Biochemist: The target is bacterial peptide deformylase: MSILKILLYPDNRLRNKAEYVNSIDNNTQIIINNLLDTLYYNKGIGLSATQVNIHKKIIVLNIEKEIILINPELIYKSNEKIDYIKEGCLSIPNIFYSVPRYKTIKIKALDRNGNKLIINSKNNYLLSICIQHEIDHLNGKLFIDYLSELKKSIIFRKINKYIKINDINK

The starting minibinder is: GPSFYEQLLSLFSPEFRKFIEEEYGEPLREALEKGNYEEAKRLIREALEKAGYPQLERFTVHNIEAAAQ

Here is the predicted structure of the unmutated complex.
């Protein structure tokens, strides 16, 4: 089990689209375990494989329980959106903004054992937001993409300061 | 739209929301309404710890602090 390096914005590898997982094998289990270790070490609630430079459609969540999503797909999204909940991202440290998200979603996926999984977020809006956030990662999309170029430039400066202070990628 | 109390509770499942409402609802709502965000954070940390969701602390606290600024 190992802690993987999380890619930091504006690393272009965050923009790579994840590939469909065709078979769930021993390597898949190692990837899942390493994603979970990395999530727990960083005290996060969601992590996608894209964020650790693994371009497979794998998401790990630890919200009110641990959830593993392989090949997640949105099958329902509400007309209503929610826009007052501040999101954060392990790839964009110390940055929190609200962005518009579907209030309620339903997804289908596989769990780590290859069993079919259907999740209806219903009235759990954090669950809805987190799943959408992590699916966006698999498509090379970051939550800050909803923000103006001026705000993104401010975020870029803040991330560079963070990197220098924490002696990352010198 | 929804009050800050309602917005905060919307982060959680209906079962955890019910727990917070029953055990913390009056003091939490009062703290948020009066802008006593240190007390609101204290109550939420306690609620998360009791429910076994300490992993939600950072996210939830940041949402309280963002509203306070």
């Amino acid at each position: 089990m190992s802690i993987l390096k999380i890619l930091l914005y504006p690393d272009n590898r965050l923009r790579n689209k994840a590939e469909y997982v065709n078979s769930i094998d021993n390597n898949t289990q190692i990837i899942i375990n390493n994603l979970l270790d990395t999530l727990y070490y960083n005290k996060g609630i969601g992590l996608s494989a894209t964020q650790v430079n693994i371009h497979k459609k794998i998401i790990v969540l630890n919200i009110e329980k641990e959830i593993i999503l392989i090949n997640p797909e949105l099958i329902y999204k509400s007309n209503e959106k929610i826009d007052y909940i501040k999101e954060g991202c392990l790839s964009i440290p110390n940055i929190f903004y609200s962005v518009p998200r579907y209030k309620t979603i339903k997804i289908k996926a596989l769990d780590r054992n290859g069993n079919k999984l259907i999740i209806n977020s219903k009235n759990n809006y954090l669950l809805s937001i987190c799943i959408q956030h992590e699916i966006d990662h698999l498509n090379g999309k970051l939550f800050i993409d909803y923000l103006s170029e001026l705000k993104k430039s401010i975020i870029f400066r803040k991330i560079n300061k963070y990197i220098k202070i924490n002696d990352i990628n010198k | 739209g929804p009050s800050f109390y309602e917005q905060l509770l919307s982060l959680f499942s209906p079962e955890f929301r019910k727990f917070i409402e029953e055990e913390y609802g009056e003091p939490l709502r009062e703290a948020l309404e009066k802008g006593n965000y240190e007390e609101a954070k204290r109550l939420i940390r306690e609620a998360l710890e009791k429910a076994g969701y300490p992993q939600l602390e950072r996210f939830t606290v940041h949402n309280i602090e963002a509203a306070a600024q």

Structural biologist: Every structure and every verdict on binding here is computed rather than measured.

Biochemist: The first step pairs Asn63Arg with Ala66Asp in the binder. Both original residues rest against the target's Lys86, and Asn63, in helix 4, hydrogen-bonds to its backbone. Which way does predicted binding move?

Structural biologist: Downward, so the starting design remains the baseline. Asp66 forms a salt bridge with Lys86, but Arg63 loses the hydrogen bond and only grazes the target's Tyr84. That loss may outweigh the new charge pair, though the two replacements aren't separated here.

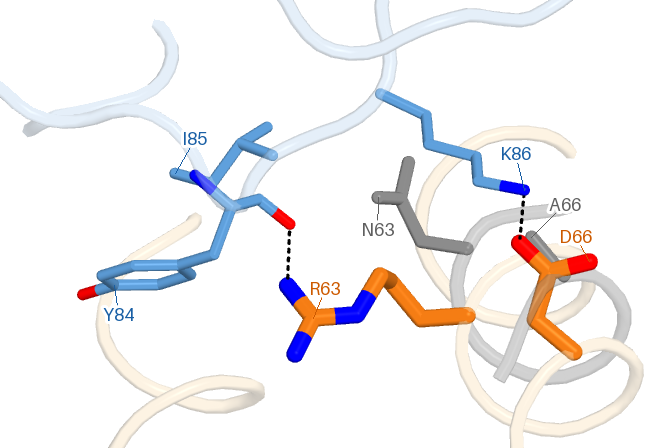
Asn63Arg and Ala66Asp near target Tyr84, Ile85 and Lys86, with old side chains gray, new ones orange and target residues blue. Dashes in these pictures mark polar contacts in a single prediction; the discussion ignores those that don't recur across predictions.

Biochemist: The binder's Phe12, in a loop, only brushes the target's Glu64, Asn123 and Asn124. Would binding be better or worse after Phe12Met?

Structural biologist: Worse, the prediction says. Methionine keeps just a faint touch on Asn123. Such marginal contacts don't explain the decline.

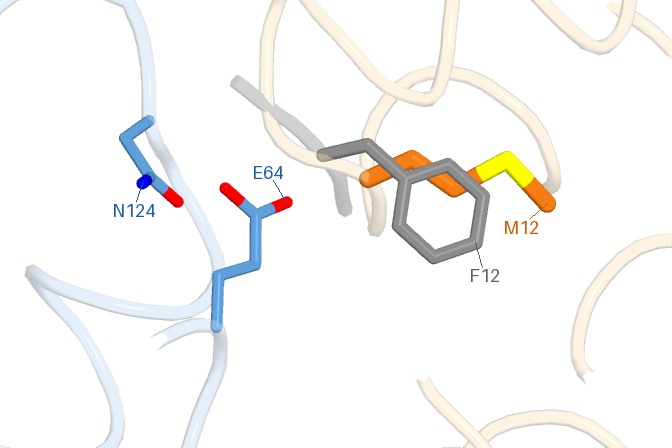
Phe12Met beside target Glu64 and Asn124.

Biochemist: In binder helix 4, Phe59 lies against the target's Ile45, Ile85, Lys86 and Leu126. Any benefit from Phe59Ile?

Structural biologist: Yes, a predicted benefit, and this becomes the baseline. Ile59 keeps Leu126 and trades the others for target Glu87 and Phe96. The binder's Gln55 now reaches target Ile45, and its Arg58 reaches Phe96. A more compact hydrophobic side chain probably lets the helix settle better on this largely nonpolar patch.

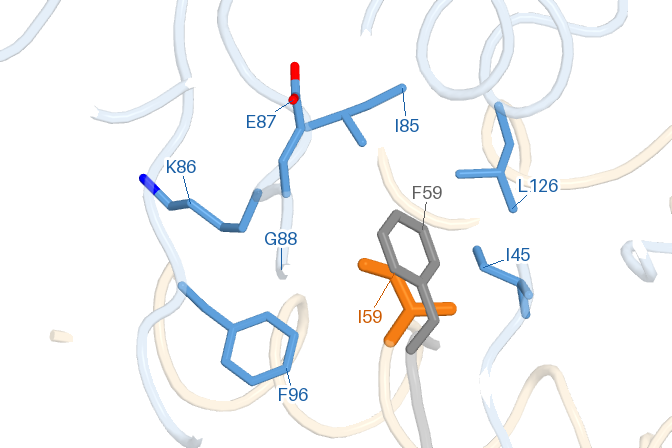
Phe59Ile among target Ile45, Ile85, Lys86, Glu87, Gly88, Phe96 and Leu126.

Biochemist: Leu11, in binder helix 1, contacts the target's Ile85. In which direction does Leu11Val take binding?

Structural biologist: Downward in the model, so leucine stays. Val11 touches both Ile85 and target Leu126, but the binder's Ile59 loses Leu126. A short side chain that branches next to the backbone may disturb how these hydrophobic groups fit together.

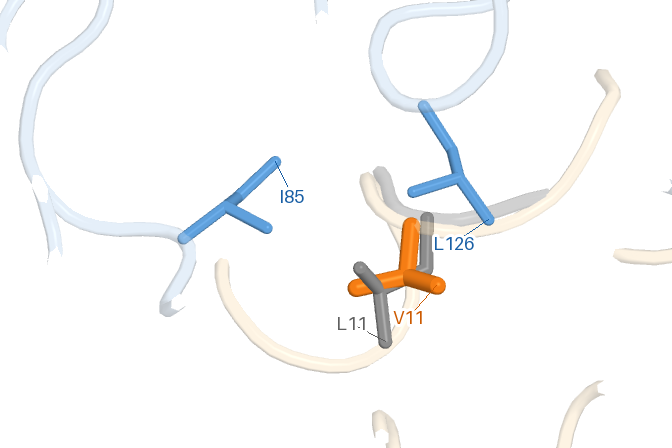
Leu11Val with target Ile85 and Leu126.

Biochemist: Back to the binder's Phe12 and its light contact around target Glu64. Better or worse with Phe12Ile?

Structural biologist: Much worse, by prediction. The variant has no reliable placement on the target. Since methionine also falls short, I suspect the ring supports the binder's own shape in a way these aliphatic side chains can't.

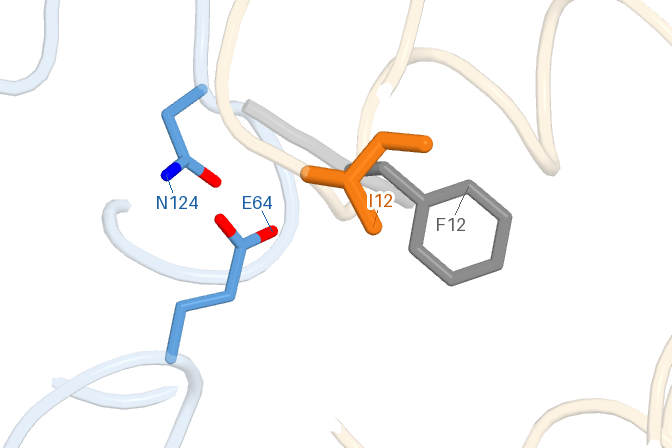
Phe12Ile laid onto the earlier design's pose, near target Glu64 and Asn124.

Biochemist: Next come Phe4His and Gln7Arg in binder helix 1. Phe4 has no consistent target contact, while Gln7 leans on the target's Tyr84. Does the pair help?

Structural biologist: It is predicted to, and both join the baseline. His4 makes no lasting contact either, and Arg7 stays on Tyr84. Arginine's flat, charged end can pair well with an aromatic ring, but the contacts are essentially unchanged and neither replacement can be credited alone.

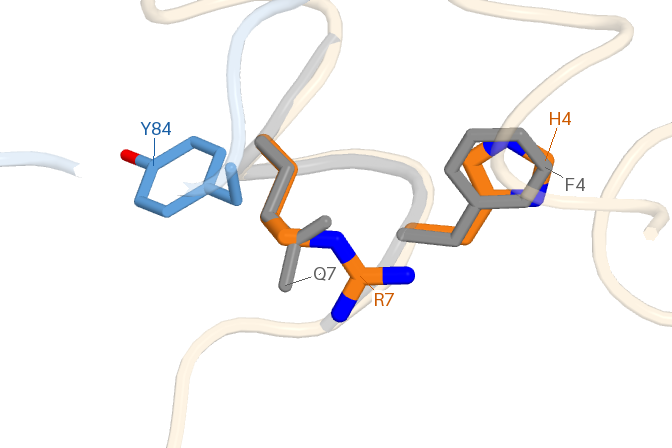
Gln7Arg and Phe4His, shown with target Tyr84.

Biochemist: The binder's Ile59 contacts target Glu87, Phe96 and Leu126, and its His62, a turn along the helix, also meets Phe96. Which way does binding go with Ile59Ala plus His62Phe?

Structural biologist: Sharply downward in the prediction, so neither is kept. Phe62 still meets Phe96, but Ala59 merely skims target Ile45. The binder's Gln55 and Arg58 also lose their packing against Ile45 and Phe96. Emptying the hydrophobic center is a plausible cause, although Phe62 could contribute.

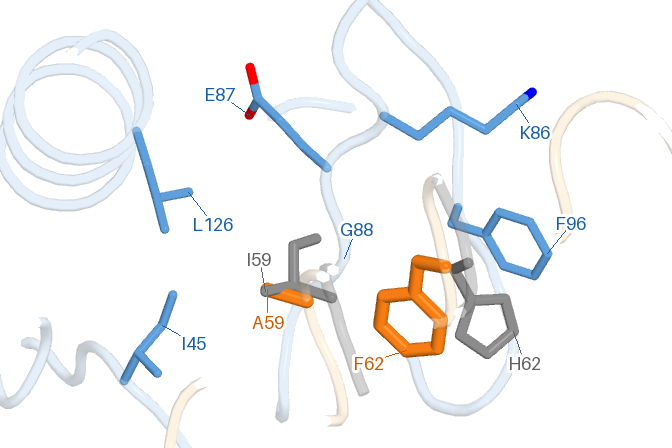
Ile59Ala and His62Phe among target Ile45, Lys86, Glu87, Gly88, Phe96 and Leu126.

Biochemist: Arg17, in binder helix 2, hydrogen-bonds to the backbone of the target's Asn123. Is Arg17Gln better or worse?

Structural biologist: Neither, predicted binding is similar, and the baseline stands. Gln17 hardly reaches Asn123, while the binder's Ser10 gains a backbone-to-backbone hydrogen bond with target Tyr125. Arginine's bond seems dispensable, or else the new one compensates.

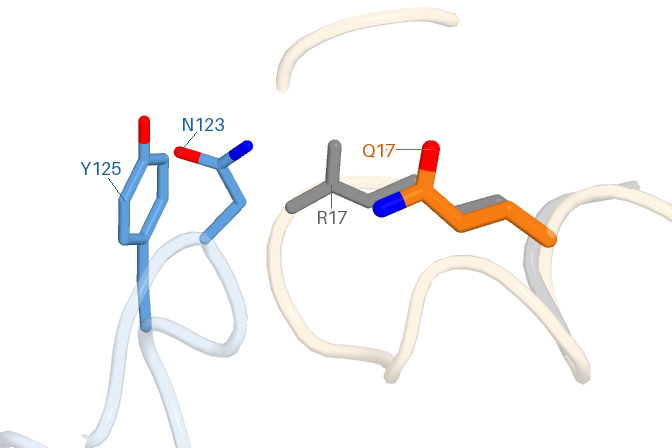
Arg17Gln near target Asn123 and Tyr125.

Biochemist: Is there anything to gain from Phe12Leu, at that binder position skirting target Glu64, Asn123 and Asn124?

Structural biologist: No, it's a large predicted liability. Leu12 only grazes Glu64, and the binder's Pro2 picks up target Tyr84, which hardly accounts for it. Methionine, isoleucine and leucine all suggest that hydrophobicity alone can't substitute for this ring.

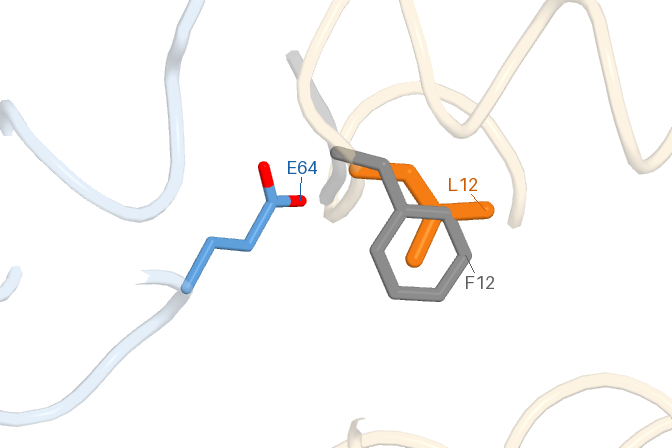
Phe12Leu beside target Glu64.

Biochemist: The binder's Asn63 still touches target Lys86 and hydrogen-bonds to its backbone. What direction for Asn63Leu alone?

Structural biologist: Computed binding deteriorates, and asparagine stays. Leu63 lies against target Tyr84 instead. The binder's Ile59 shifts from target Glu87 and Phe96 to Ile85, and its Ala66 leaves Lys86, though Ser10 gains the backbone bond to target Tyr125. Leucine's side chain cannot hydrogen-bond, and Arg63 also loses this bond, so asparagine probably helps hold helix 4 in position.

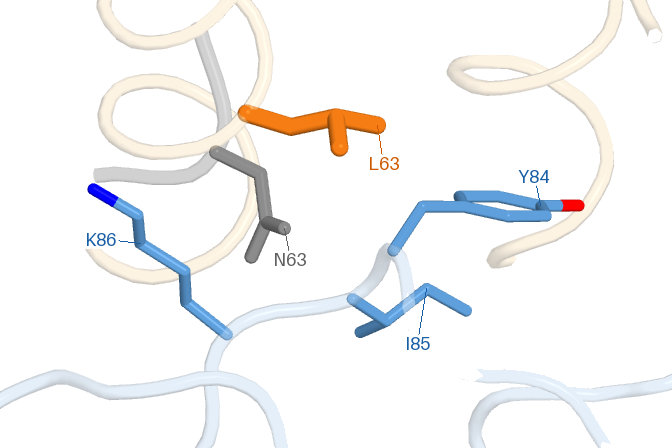
Asn63Leu with target Tyr84, Ile85 and Lys86.

Biochemist: Arg58, in that same binder helix, rests on the target's Phe96. Would Arg58Gln bind better or worse?

Structural biologist: About the same is expected, so it isn't adopted. Gln58 has no persistent target contact, which suggests that arginine's packing here adds little.

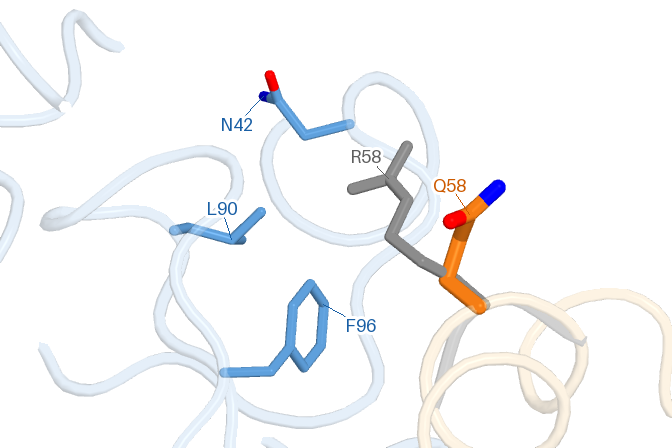
Arg58Gln near target Asn42, Leu90 and Phe96.

Biochemist: The binder's loop residue Ser13 hydrogen-bonds to target Glu64 through both backbone and side chain. Any benefit from Ser13Glu?

Structural biologist: None. The predicted penalty is severe, and no dependable bound arrangement emerges. Glutamate replaces a small hydrogen-bond donor with a larger, negative group beside another carboxylate, so repulsion and crowding are both likely.

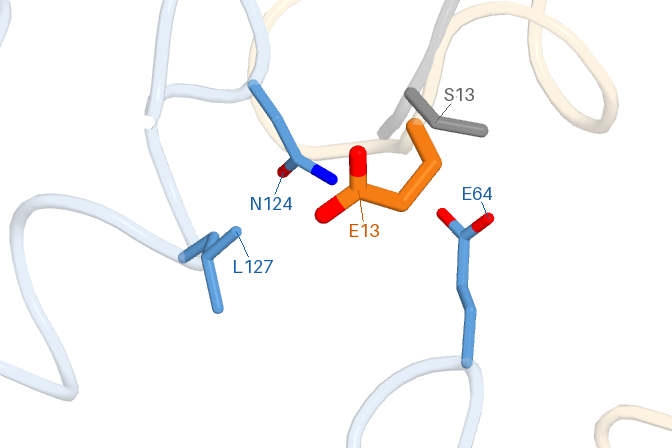
Ser13Glu laid onto the earlier design's pose, near target Glu64, Asn124 and Leu127.

Biochemist: Now Tyr53His with His62Glu. The binder's Tyr53, in a loop, lies against target Glu64, and His62 against target Phe96. Does binding move up or down?

Structural biologist: No real change is predicted, and the baseline holds. Each new residue keeps its predecessor's partner, and the binder's Arg58 gains a hydrogen bond to target Asn94. Both positions look tolerant, unless opposing effects cancel.

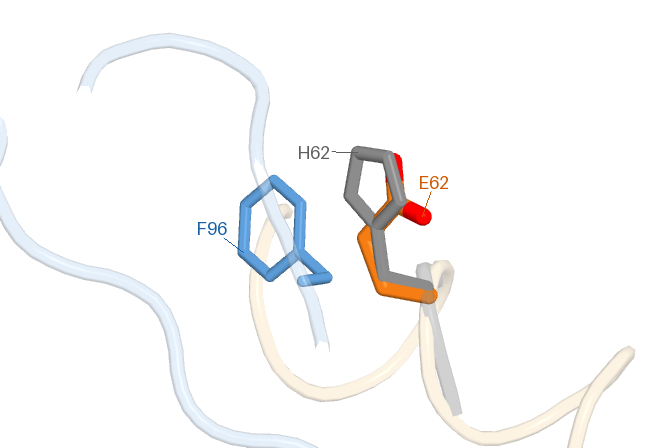
His62Glu beside target Phe96.

Biochemist: Leu56, in binder helix 4, sits against the target's Ile63. Better or worse after Leu56Gln?

Structural biologist: Far worse in the model, which can't place the variant with confidence. Glutamine is similar in size but polar, and burying its amide against isoleucine would probably cost its hydrogen bonds to water with little in return.

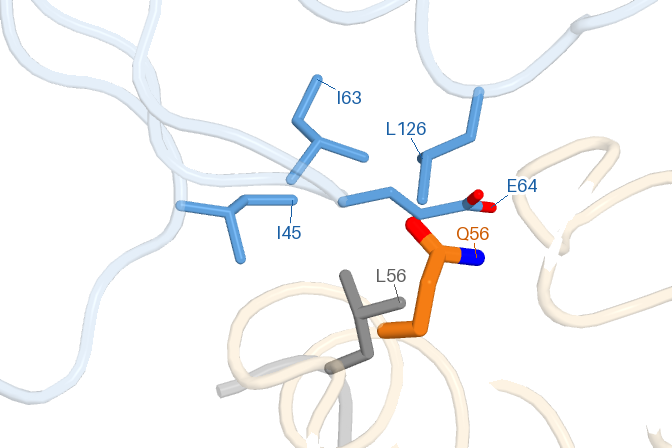
Leu56Gln laid onto the earlier design's pose, among target Ile45, Ile63, Glu64 and Leu126.

Biochemist: Does His62Ala, by itself, improve on the binder histidine's contact with target Phe96?

Structural biologist: No predicted benefit and no harm, so histidine remains. Even alanine reaches Phe96, so a ring seems unnecessary. That makes Ile59Ala the likelier culprit in the earlier pair, though Phe62 is never examined alone.

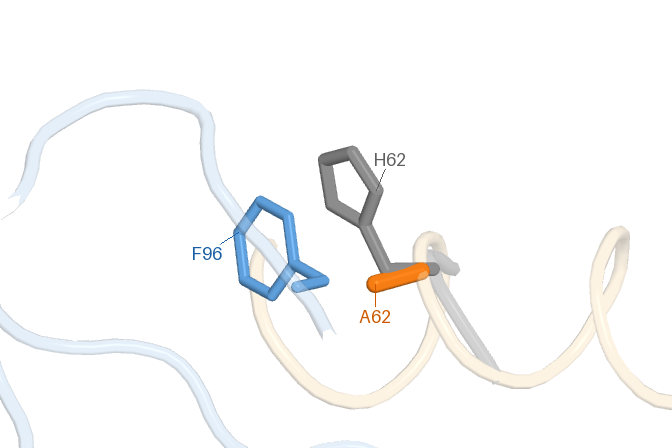
His62Ala beside target Phe96.

Biochemist: The binder's Ser10, in helix 1, hydrogen-bonds to target Tyr84 and touches Tyr125, while its Ser13 grips target Glu64. Which way do Ser10Asn and Ser13Asn together send binding?

Structural biologist: Downward, as computed, and both serines stay. Asn10 preserves its contacts. Asn13 still hydrogen-bonds to Glu64 and presses against it and target Asn124, but its backbone bond is gone. Added packing by the binder's Pro2 and Gln55 doesn't rescue it. Position 13 may need a small residue, though this pair can't establish that.

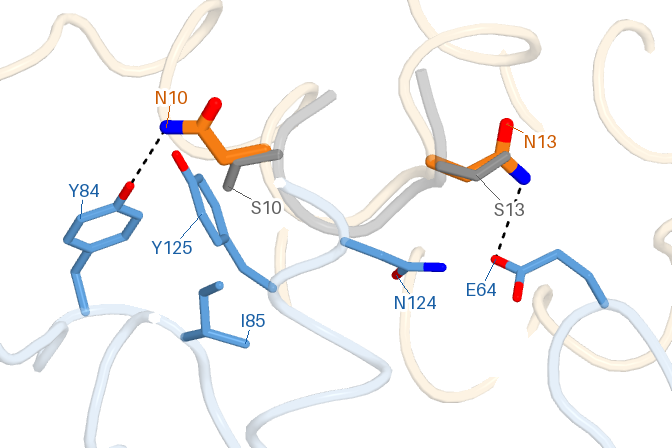
Ser10Asn and Ser13Asn among target Glu64, Tyr84, Ile85, Asn124 and Tyr125.

Biochemist: In the current baseline, the binder's Leu11 touches target Ile85 and Leu126. Would Leu11Met bind better or worse?

Structural biologist: Better, according to the prediction, and it becomes the baseline. Met11 keeps both contacts and adds a backbone-to-backbone hydrogen bond with Leu126, while the binder's Ser10 makes another with target Tyr125. The flexible, unbranched side chain may fit the hydrophobic patch while letting the backbones approach.

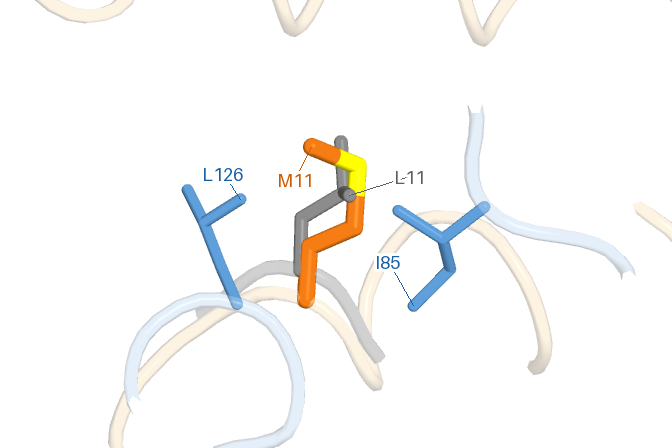
Leu11Met with target Ile85 and Leu126.

Biochemist: With the binder's Met11 on target Ile85 and Leu126, is there any benefit from Met11Ile?

Structural biologist: None, it's a predicted liability. Ile11 retains the packing and the backbone bond to Leu126. However, the binder's Ser10 loses its backbone bond to target Tyr125, and its Phe16 leaves target Glu64, though its Pro14 gains target Asn123. As with valine, branching near the backbone seems to fit poorly.

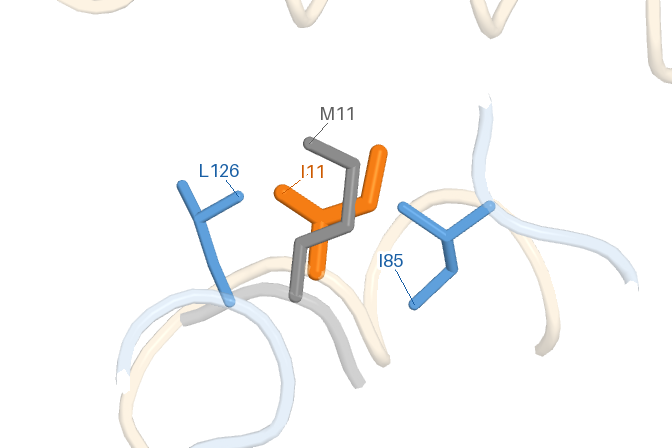
Met11Ile with target Ile85 and Leu126.

Biochemist: And the direction for Met11Asn, again replacing the binder methionine that touches target Ile85 and Leu126?

Structural biologist: Steeply downward in the prediction, so methionine stays. Asn11 still touches Leu126 but loses Ile85 and the backbone bond. A short polar amide is probably a poor match for these nonpolar neighbors.

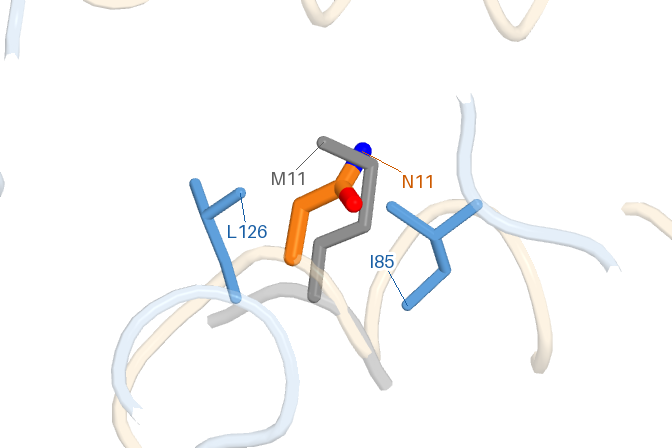
Met11Asn with target Ile85 and Leu126.

Biochemist: Which design comes out best overall?

Structural biologist: The one carrying Phe4His, Gln7Arg, Leu11Met and Phe59Ile. It is predicted to bind far better than the start, with a confidently modelled interface. Its sequence is: GPSHYERLLSMFSPEFRKFIEEEYGEPLREALEKGNYEEAKRLIREALEKAGYPQLERITVHNIEAAAQ

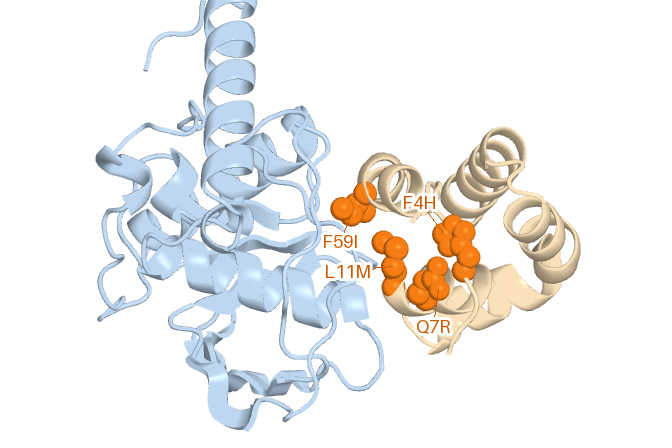
The whole final complex, with the target pale blue, the binder pale orange and side chains that differ from the start as orange spheres.

Biochemist: So what does this target want from a binder?

Structural biologist: The predictions favor well-fitted hydrophobic side chains at the center: flexible methionine at binder position 11 against target Ile85 and Leu126, leucine at 56 against target Ile63, and isoleucine at 59 against target Glu87, Phe96 and Leu126.

Around these, they favor precise hydrogen bonding, with the binder's Ser13 holding target Glu64, its Asn63 meeting the backbone of target Lys86, and its backbone at 10 and 11 pairing with target Tyr125 and Leu126. They also favor keeping the binder's Phe12 despite its scant contact. His4 and Arg7, the latter on target Tyr84, are supported only as a pair. Binder positions 17, 58 and 62 look more forgiving, and perhaps 53 too.

The models argue against polar amides at 11 or 56, valine or isoleucine at 11, aliphatic substitutes at 12, a negative charge at 13, losing the hydrogen bond at 63 and, probably, shrinking 59 to alanine.